Fitting a minibinder to a bacterial fumarase C C-terminal domain

This site asks a binder to handle two kinds of chemistry at once. Its helices expose leucine, isoleucine, valine and phenylalanine, which invite nonpolar packing, alongside charged and polar groups that are costly to bury without a partner. The target is a bacterial protein containing a fumarase C C-terminal domain, and the sequence here may be just one domain of it.

Target sequence: MGLEARKDNIKRHLEDSLMTVTALTPKLGYDRAVQVAMTAFEKNISLREAVIILGLLSAEEFDDAVKFERMLGYKR

The starting design is a minibinder of 92 residues: QSEIEEFMELLEELVEEFAPLLPPDDEDGRRRRAILVFLIPLEVFREVSPSLRMRPRPDRDFIEVEIEDEDGERRRLRFHFDPDGSIRIEED

Here is the predicted structure of the unmutated complex.
Amino acid sequence: MGLEARKDNIKRHLEDSLMTVTALTPKLGYDRAVQVAMTAFEKNISLREAVIILGLLSAEEFDDAVKFERMLGYKR
Amino acid sequence: QSEIEEFMELLEELVEEFAPLLPPDDEDGRRRRAILVFLIPLEVFREVSPSLRMRPRPDRDFIEVEIEDEDGERRRLRFHFDPDGSIRIEED
């Protein structure tokens, strides 16, 4: 796999991670959003799995938050 | 060696590309700093290599990367992120 394909993969993951953190920050605040990201990094799991494991949101609450943030992006 | 160079190149490129797209900020720049010091480096690290060890310090505006040479000696580098996205590197 070449360098350009790896950069594209990183960019796609980063865009998803940024959208997710943006969606979570109003609900959780900065400190807990960092905790979620650190947990995901340490356990090599997704942000979604990390927030659920930490007990901060249910899966449904997470999915609703991300869906709402996606709708706001489309309005712009 | 090769991994740290690749890590540095990708990190600098992604920070430069994404920094202008980030929201201006909240009250004290914490959101922008968390993204630059924490989220972007984590994604680059996951793609590049597990042989590097990384310790983010988003409360301090840097990350630490540890490299172990063939003799077992560990070297630590600190990547400091300024608010404009520029990166400075120090070796401990």

All the structures and binding effects below come from prediction, with nothing measured in a laboratory.

At the start, the binder's first helix lies against target Arg6, Lys7, Ile10, Lys11 and Leu14. Its second helix stretches from target Arg6 across Ser17 and Val21 to Phe41, and its first strand meets target Met38 and Phe41. Each mutant is built on the best design so far, called the reference, and compared with it.

We begin with two binder changes in one mutant, Leu10 to Arg and Glu43 to Tyr. Leu10, in the first helix, rests on target Lys7, while Glu43, in the second, lies against target Leu14 and hydrogen-bonds to Ser17. With both changes, the binder likely ranks below the reference, and neither is kept. The model cannot place this mutant reliably. Arginine may repel the target's lysine, and tyrosine may fit poorly near the serine, but the two effects cannot be separated.

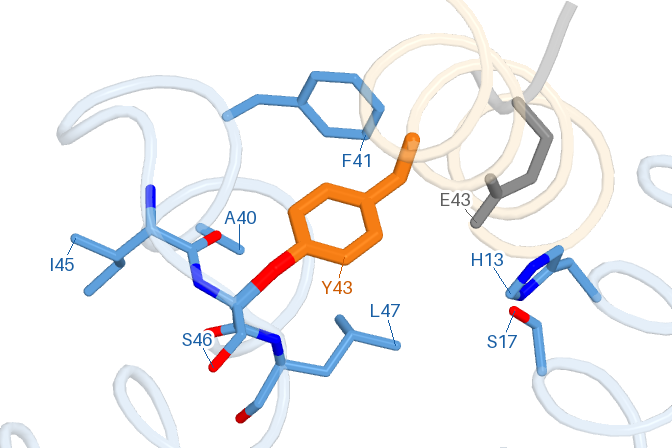
Binder Glu43 (old side chain, gray) to Tyr (new, orange), with target residues including His13, Ser17 and Phe41 in blue. Each close-up shows one of several predicted models, with close polar atoms joined by dashes; the discussion ignores those that don't recur across predictions.

Next, binder Arg31 changes to Lys. This second-helix arginine has no consistent contact with the target. Modelled in complex, the variant is seemingly no different as a binder, so the reference stands. Its placement is uncertain, but conserving the charge at an unengaged position plausibly alters little.

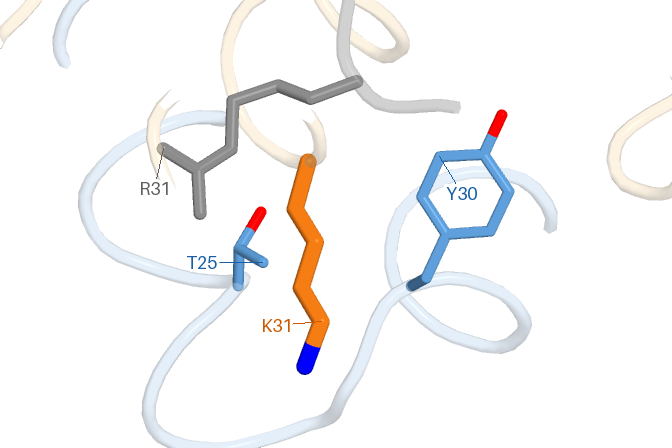
Binder Arg31 to Lys, shown with target Thr25 and Tyr30.

Binder Val48, late in the second helix, only grazes target Arg6, and this mutant changes it to Phe. Predicted affinity improves over the reference. The ring settles against Arg6, while binder Ile35 gains contact with target Val21 and Ala33, and binder Leu39 with target Leu18. An aromatic face suits arginine's flat, charged tip and its carbon stem, and the extra reach may help seat the whole helix. Phe48 is carried forward.

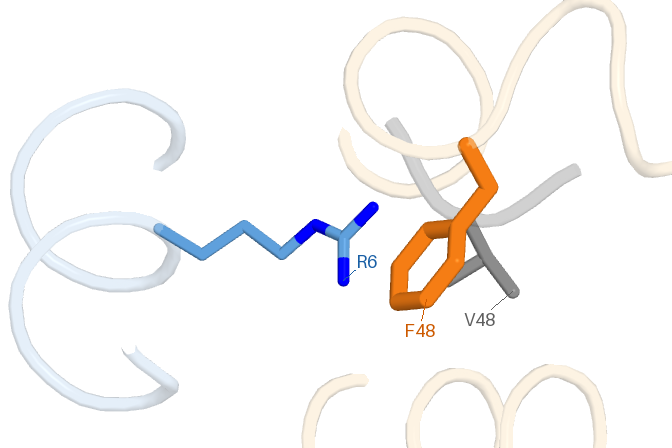
Binder Val48 to Phe, shown with target Arg6.

Toward the other end of that helix, binder Ile35 changes to Leu. The isoleucine sits among target Val21, Tyr30, Ala33 and Val34. Our model suggests that the change has little effect on recognition of the target. Leucine touches the same residues, probably because it offers the same nonpolar volume with different branching. The reference keeps Ile35.

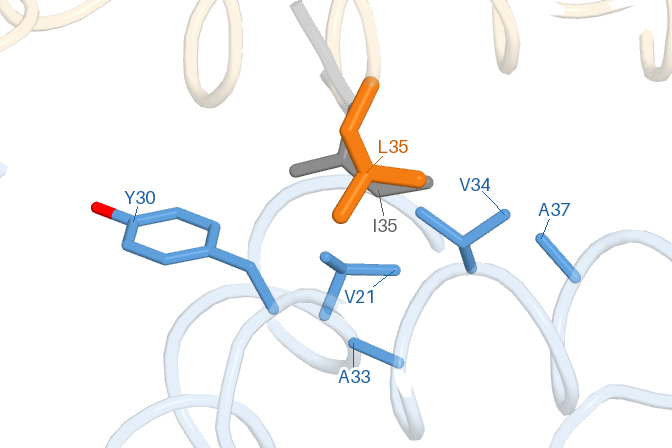
Binder Ile35 to Leu, among target Val21, Tyr30, Ala33, Val34 and Ala37.

Binder Glu91, in the fourth strand, makes no lasting contact with the target and is changed to Val. With Val91, the binder likely ranks below the reference, and the change is dropped. No dependable bound arrangement emerges, and the contacts do not explain the loss.

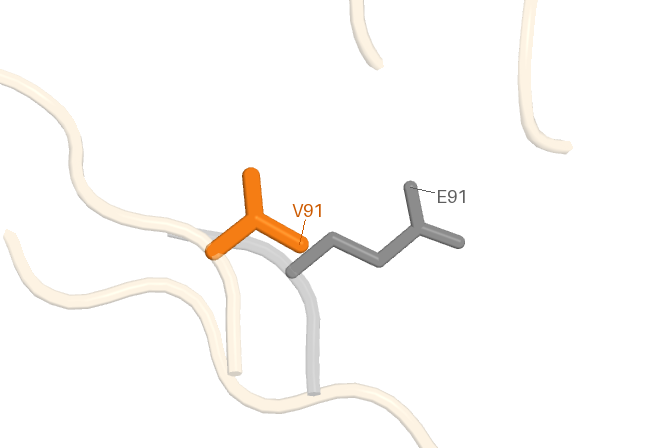
Binder Glu91 to Val, with no target residue near enough to draw.

The next mutant changes binder Val44 to Ser, at a second-helix position that leans on target Ile10. The modelled variant is seemingly a weaker binder, so Val44 stays. The model is unsure how it docks. A small hydroxyl-bearing side chain is presumably a poor substitute for valine against the hydrocarbon of an isoleucine.

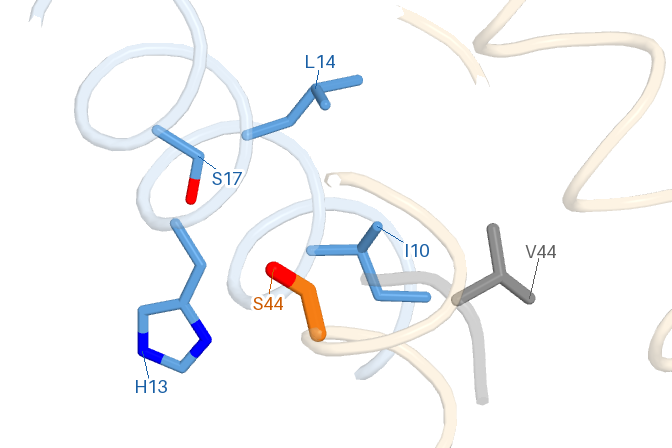
Binder Val44 to Ser, overlaid on the reference complex with target Ile10, His13, Leu14 and Ser17.

Binder Leu10 to Val and Val44 to Ile now come together. In this reference, Leu10 spans target Leu3, Arg6 and Lys7, and Val44 touches target Ile10. Predicted affinity diminishes, and the pair is set aside. Val10 reaches only Lys7, Ile44 still meets Ile10, and binder Glu13 picks up packing against target Lys7. The shorter reach at position 10 is a plausible cause, though crowding by the larger Ile44 could also contribute.

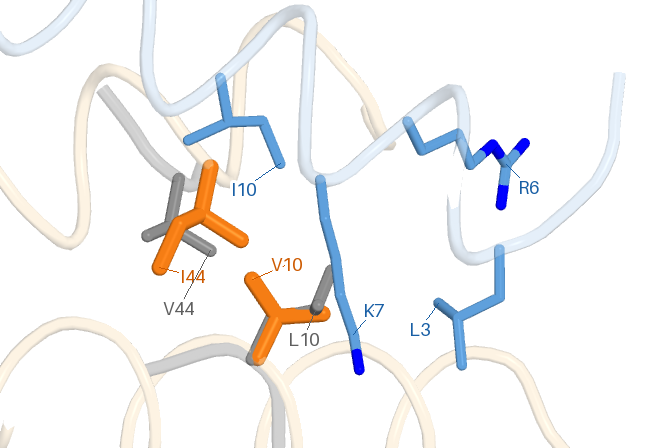
Binder Leu10 to Val and Val44 to Ile, with target Leu3, Arg6, Lys7 and Ile10.

Another mutant pairs binder Arg32 to Leu with Pro58 to Ile. Arg32, in the second helix, has no regular partner on the target, while Pro58, in the first strand, touches target Val34 and Met38. Our model suggests that the pair enhances recognition. Leu32 lies against target Thr22 and Thr25, and Ile58 contacts Val34 but not Met38. Binder Arg46 also gains a hydrogen bond to the backbone of target Ala40. Threonine's methyl group makes a reasonable partner for leucine, so wider nonpolar coverage may help, but neither change can be credited alone. Both enter the reference.

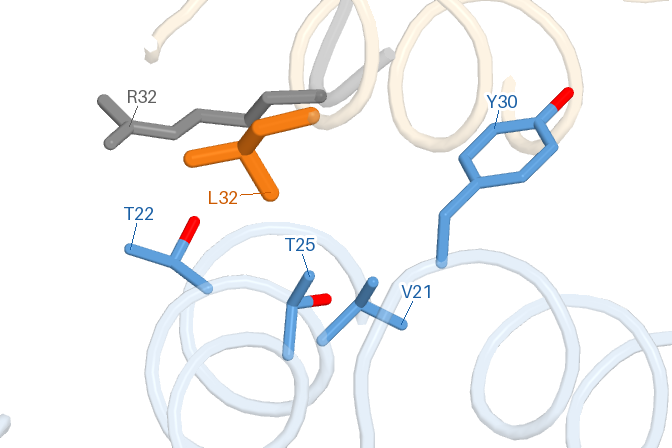
Binder Arg32 to Leu, with target Val21, Thr22, Thr25 and Tyr30.

Further along the first strand, binder Asp59 changes to Gln. The aspartate just brushes target Tyr30. With Gln59, the binder likely ranks below the reference, and Asp59 remains. Glutamine finds no consistent partner, though losing so faint a contact hardly accounts for the result.

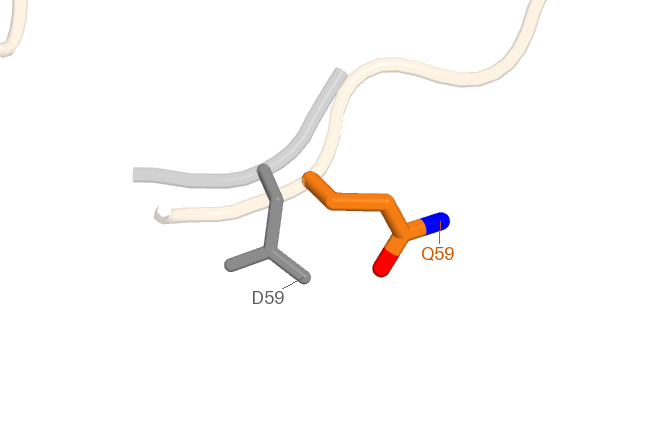
Binder Asp59 to Gln, with no target residue within drawing range.

Binder Glu43 now changes alone, to Thr. The glutamate lies along target His13 and Leu14 and hydrogen-bonds to Ser17. In the modelled complex, this variant is seemingly a much weaker binder, and it is discarded. Threonine touches target Ile10, His13 and Leu14 but makes no bond to Ser17. Elsewhere, binder Glu3 loses its salt bridge to target Arg6, and binder Leu14 and Leu32 lose target Ile10 and Thr25, respectively. Threonine is probably too short to supply a hydrogen bond that helps position the binder.

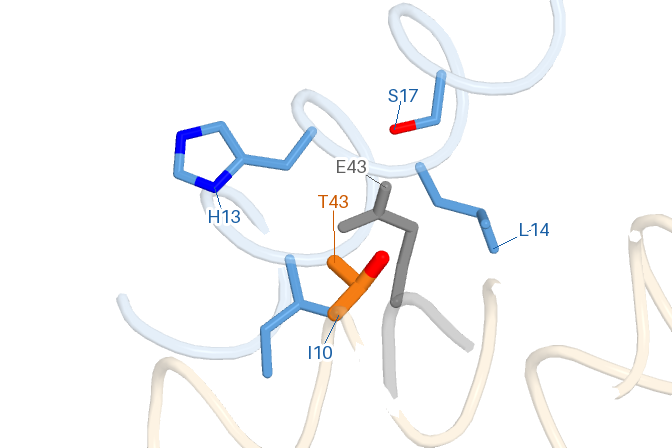
Binder Glu43 to Thr, with target Ile10, His13, Leu14 and Ser17.

The following mutant changes binder Ile35, here touching target Val21, Tyr30 and Val34, to Trp. Predicted affinity falls relative to the reference, which stays as it is. Tryptophan keeps Val21 and Val34 and reaches Ala33 and Ala37, but it leaves Tyr30, and binder Leu39 loses target Leu18. The bulky ring may prop the helix away from a surface that accommodates isoleucine or leucine comfortably.

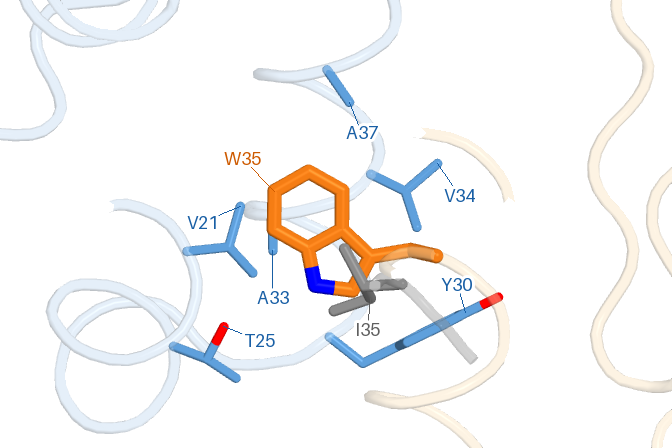
Binder Ile35 to Trp, with target residues including Val21, Tyr30, Val34 and Ala37.

Binder Ile40, in the middle of the second helix, rests on target Leu14 and is changed to Ala. Our model suggests that this severely hinders recognition, so Ile40 is retained. Alanine still touches Leu14, but binder Leu36 loses target Val21, binder Val44 loses target Ile10, and the salt bridge from binder Glu3 to target Arg6 disappears. A lone methyl group probably leaves a gap that loosens the surrounding interface.

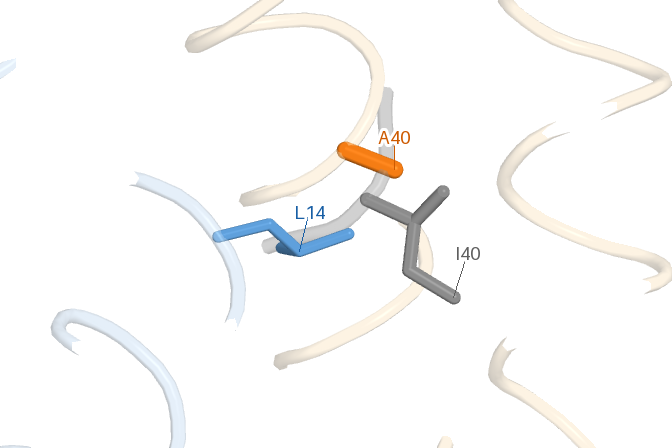
Binder Ile40 to Ala, shown with target Leu14.

In the first helix, binder Glu13 to Arg reverses a charge. The glutamate lies against target Lys7 and forms a salt bridge with it. With Arg13, the binder likely ranks far above the reference. Arginine pairs with target Glu4 instead, despite sitting near the positive Lys7. Binder Leu10 gains packing on target Arg6, binder Leu42 meets target Ala37, and binder Glu47 gains a backbone hydrogen bond with Arg6. The long side chain may reach a better-placed partner and let the binder settle more closely, so an existing salt bridge need not be the best one available. Arg13 is carried forward.

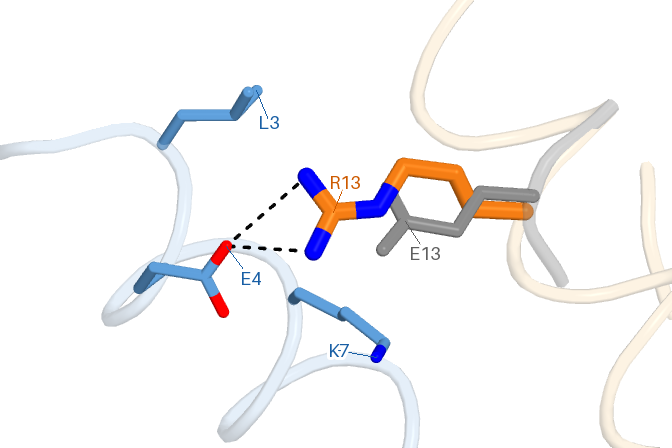
Binder Glu13 to Arg, with target Leu3, Glu4 and Lys7.

Binder Arg46 to Leu follows. From the second helix, this arginine hydrogen-bonds to target Asn44 and to the backbone of target Ala40 and Ile45. The modelled variant is seemingly a far weaker binder and is not kept. Leucine holds no stable contact, and the binder docks differently. Its side chain cannot donate hydrogen bonds, which suggests that arginine's grip at the target's helix end and loop helps fix the binder's orientation.

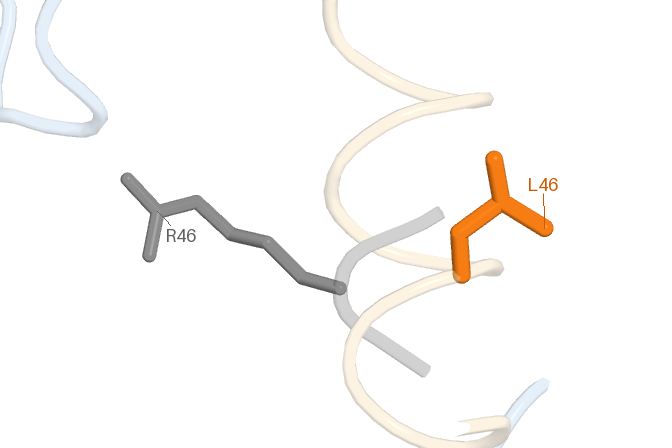
Binder Arg46 to Leu in an overlay of the two binders, with no target residue close enough to show.

Binder Glu43 to Thr returns, now with Arg13 present. As before, the glutamate contacts target His13 and Leu14 and bonds to Ser17. Predicted affinity drops sharply, and the reference is unchanged. Threonine again touches Ile10, His13 and Leu14 without bonding to Ser17, and binder Glu47 loses its backbone hydrogen bond with target Arg6. Binder Ile35 gains target Tyr30 and binder Phe38 gains target Ala37, but this packing apparently cannot replace the polar links.

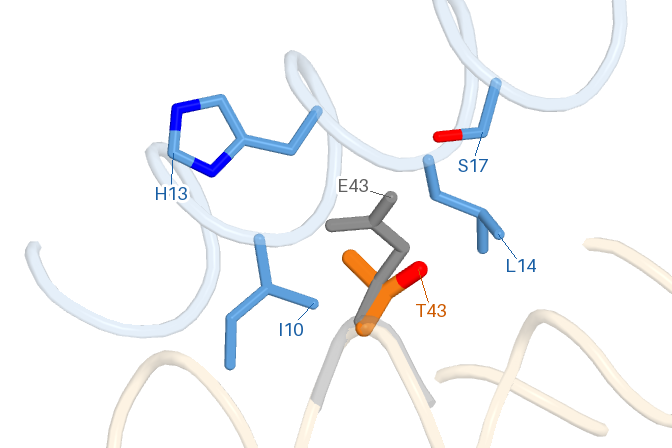
Binder Glu43 to Thr in the Arg13 design, with target Ile10, His13, Leu14 and Ser17.

Two second-helix changes are combined next, binder Arg31 to Glu and Leu42 to Thr. Arg31 now leans on target Tyr30, and Leu42 on target Ala37 and Phe41. Our model suggests that recognition is essentially unaffected, and neither change is adopted. Glu31 keeps Tyr30, while Thr42 keeps only Phe41. Binder Phe38 takes up Ala37, binder Ile35 trades target Ala33 for Tyr30, and binder Arg13 packs against target Lys7. Neighbors may be compensating, although opposing effects of the two changes could also cancel.

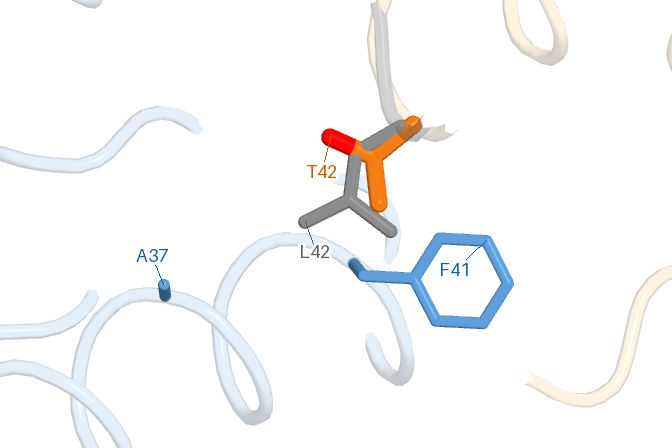
Binder Leu42 to Thr, with target Ala37 and Phe41.

Binder Ile35, which in this reference touches target Val21, Ala33 and Val34, changes to Val. With Val35, the binder likely ranks far below the reference, and isoleucine stays. Valine retains only Val34, and binder Glu47 loses its backbone hydrogen bond with target Arg6. Being one carbon smaller, valine seems unable to span the patch. Together with the leucine and tryptophan mutants, this points to a narrow preference in size.

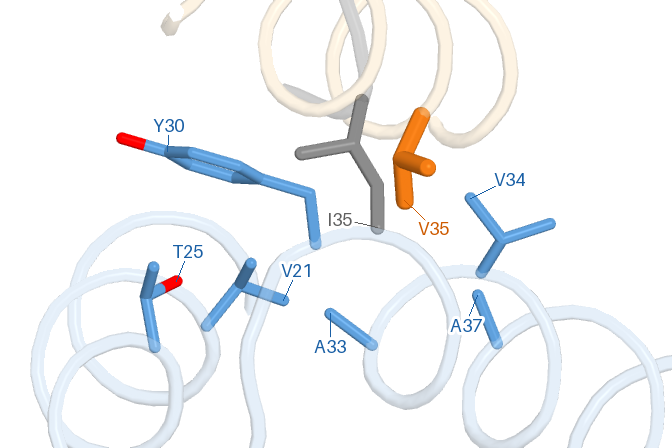
Binder Ile35 to Val, with target residues including Val21, Tyr30, Ala33 and Val34.

Binder Glu43 changes to Asn, again at the position that contacts target His13 and Leu14 and hydrogen-bonds to Ser17. Modelled with the target, the variant is seemingly a much weaker binder and is not retained. Asparagine keeps the packing but not the Ser17 bond. Binder Glu3 loses its salt bridge to target Arg6, and binder Leu42 loses target Ala37. Binder Ile58 shifts from target Val34 to Met38, and binder Leu32 gains target Tyr30. As with threonine, polarity alone appears insufficient, and glutamate's length, charge or both probably matter.

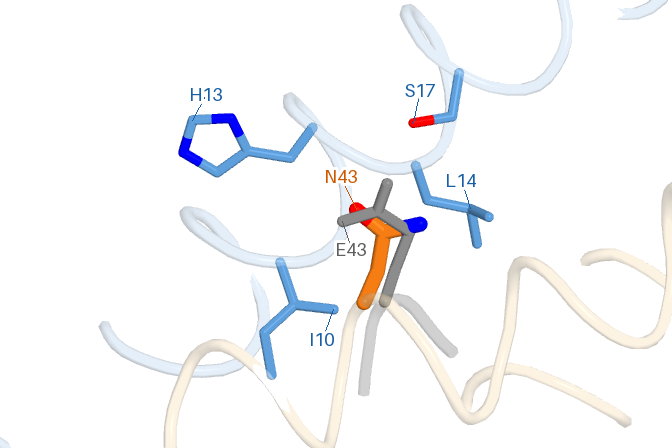
Binder Glu43 to Asn, with target Ile10, His13, Leu14 and Ser17.

The best design overall carries Glu13 to Arg, Arg32 to Leu, Val48 to Phe and Pro58 to Ile. It is predicted to bind far better than the starting design, and its interface is modelled with confidence.

Final sequence: QSEIEEFMELLERLVEEFAPLLPPDDEDGRRLRAILVFLIPLEVFREFSPSLRMRPRIDRDFIEVEIEDEDGERRRLRFHFDPDGSIRIEED

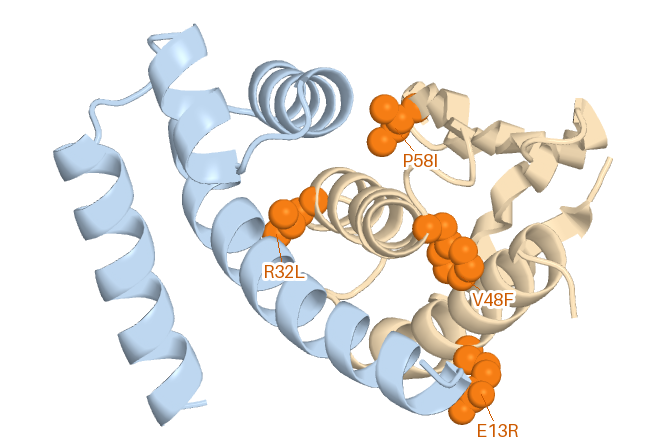
The whole final complex, with the target in pale blue, the binder in pale orange and the side chains that differ from the start as orange spheres.

For this target, the predictions favor a well-filled nonpolar face on the binder's second helix. That means isoleucine or leucine at position 35 against target Val21 and Val34, isoleucine at 40 against target Leu14, valine at 44 against target Ile10, and phenylalanine at 48 against target Arg6. Binder Leu32 and Ile58 are favored as a pair, and Leu10 is worth keeping, although it is never changed alone.

They also favor long charged side chains that reach specific partners: binder Glu43 to target Ser17, binder Arg46 to target Asn44 and the nearby backbone, and binder Arg13 to target Glu4. Binder position 31 appears tolerant, as may position 42. The models argue against shrinking positions 35 and 40, putting tryptophan at 35 or serine at 44, shortening Glu43, and making position 46 nonpolar. Even binder Asp59 and Glu91, with little or no target contact, cannot be assumed free to change.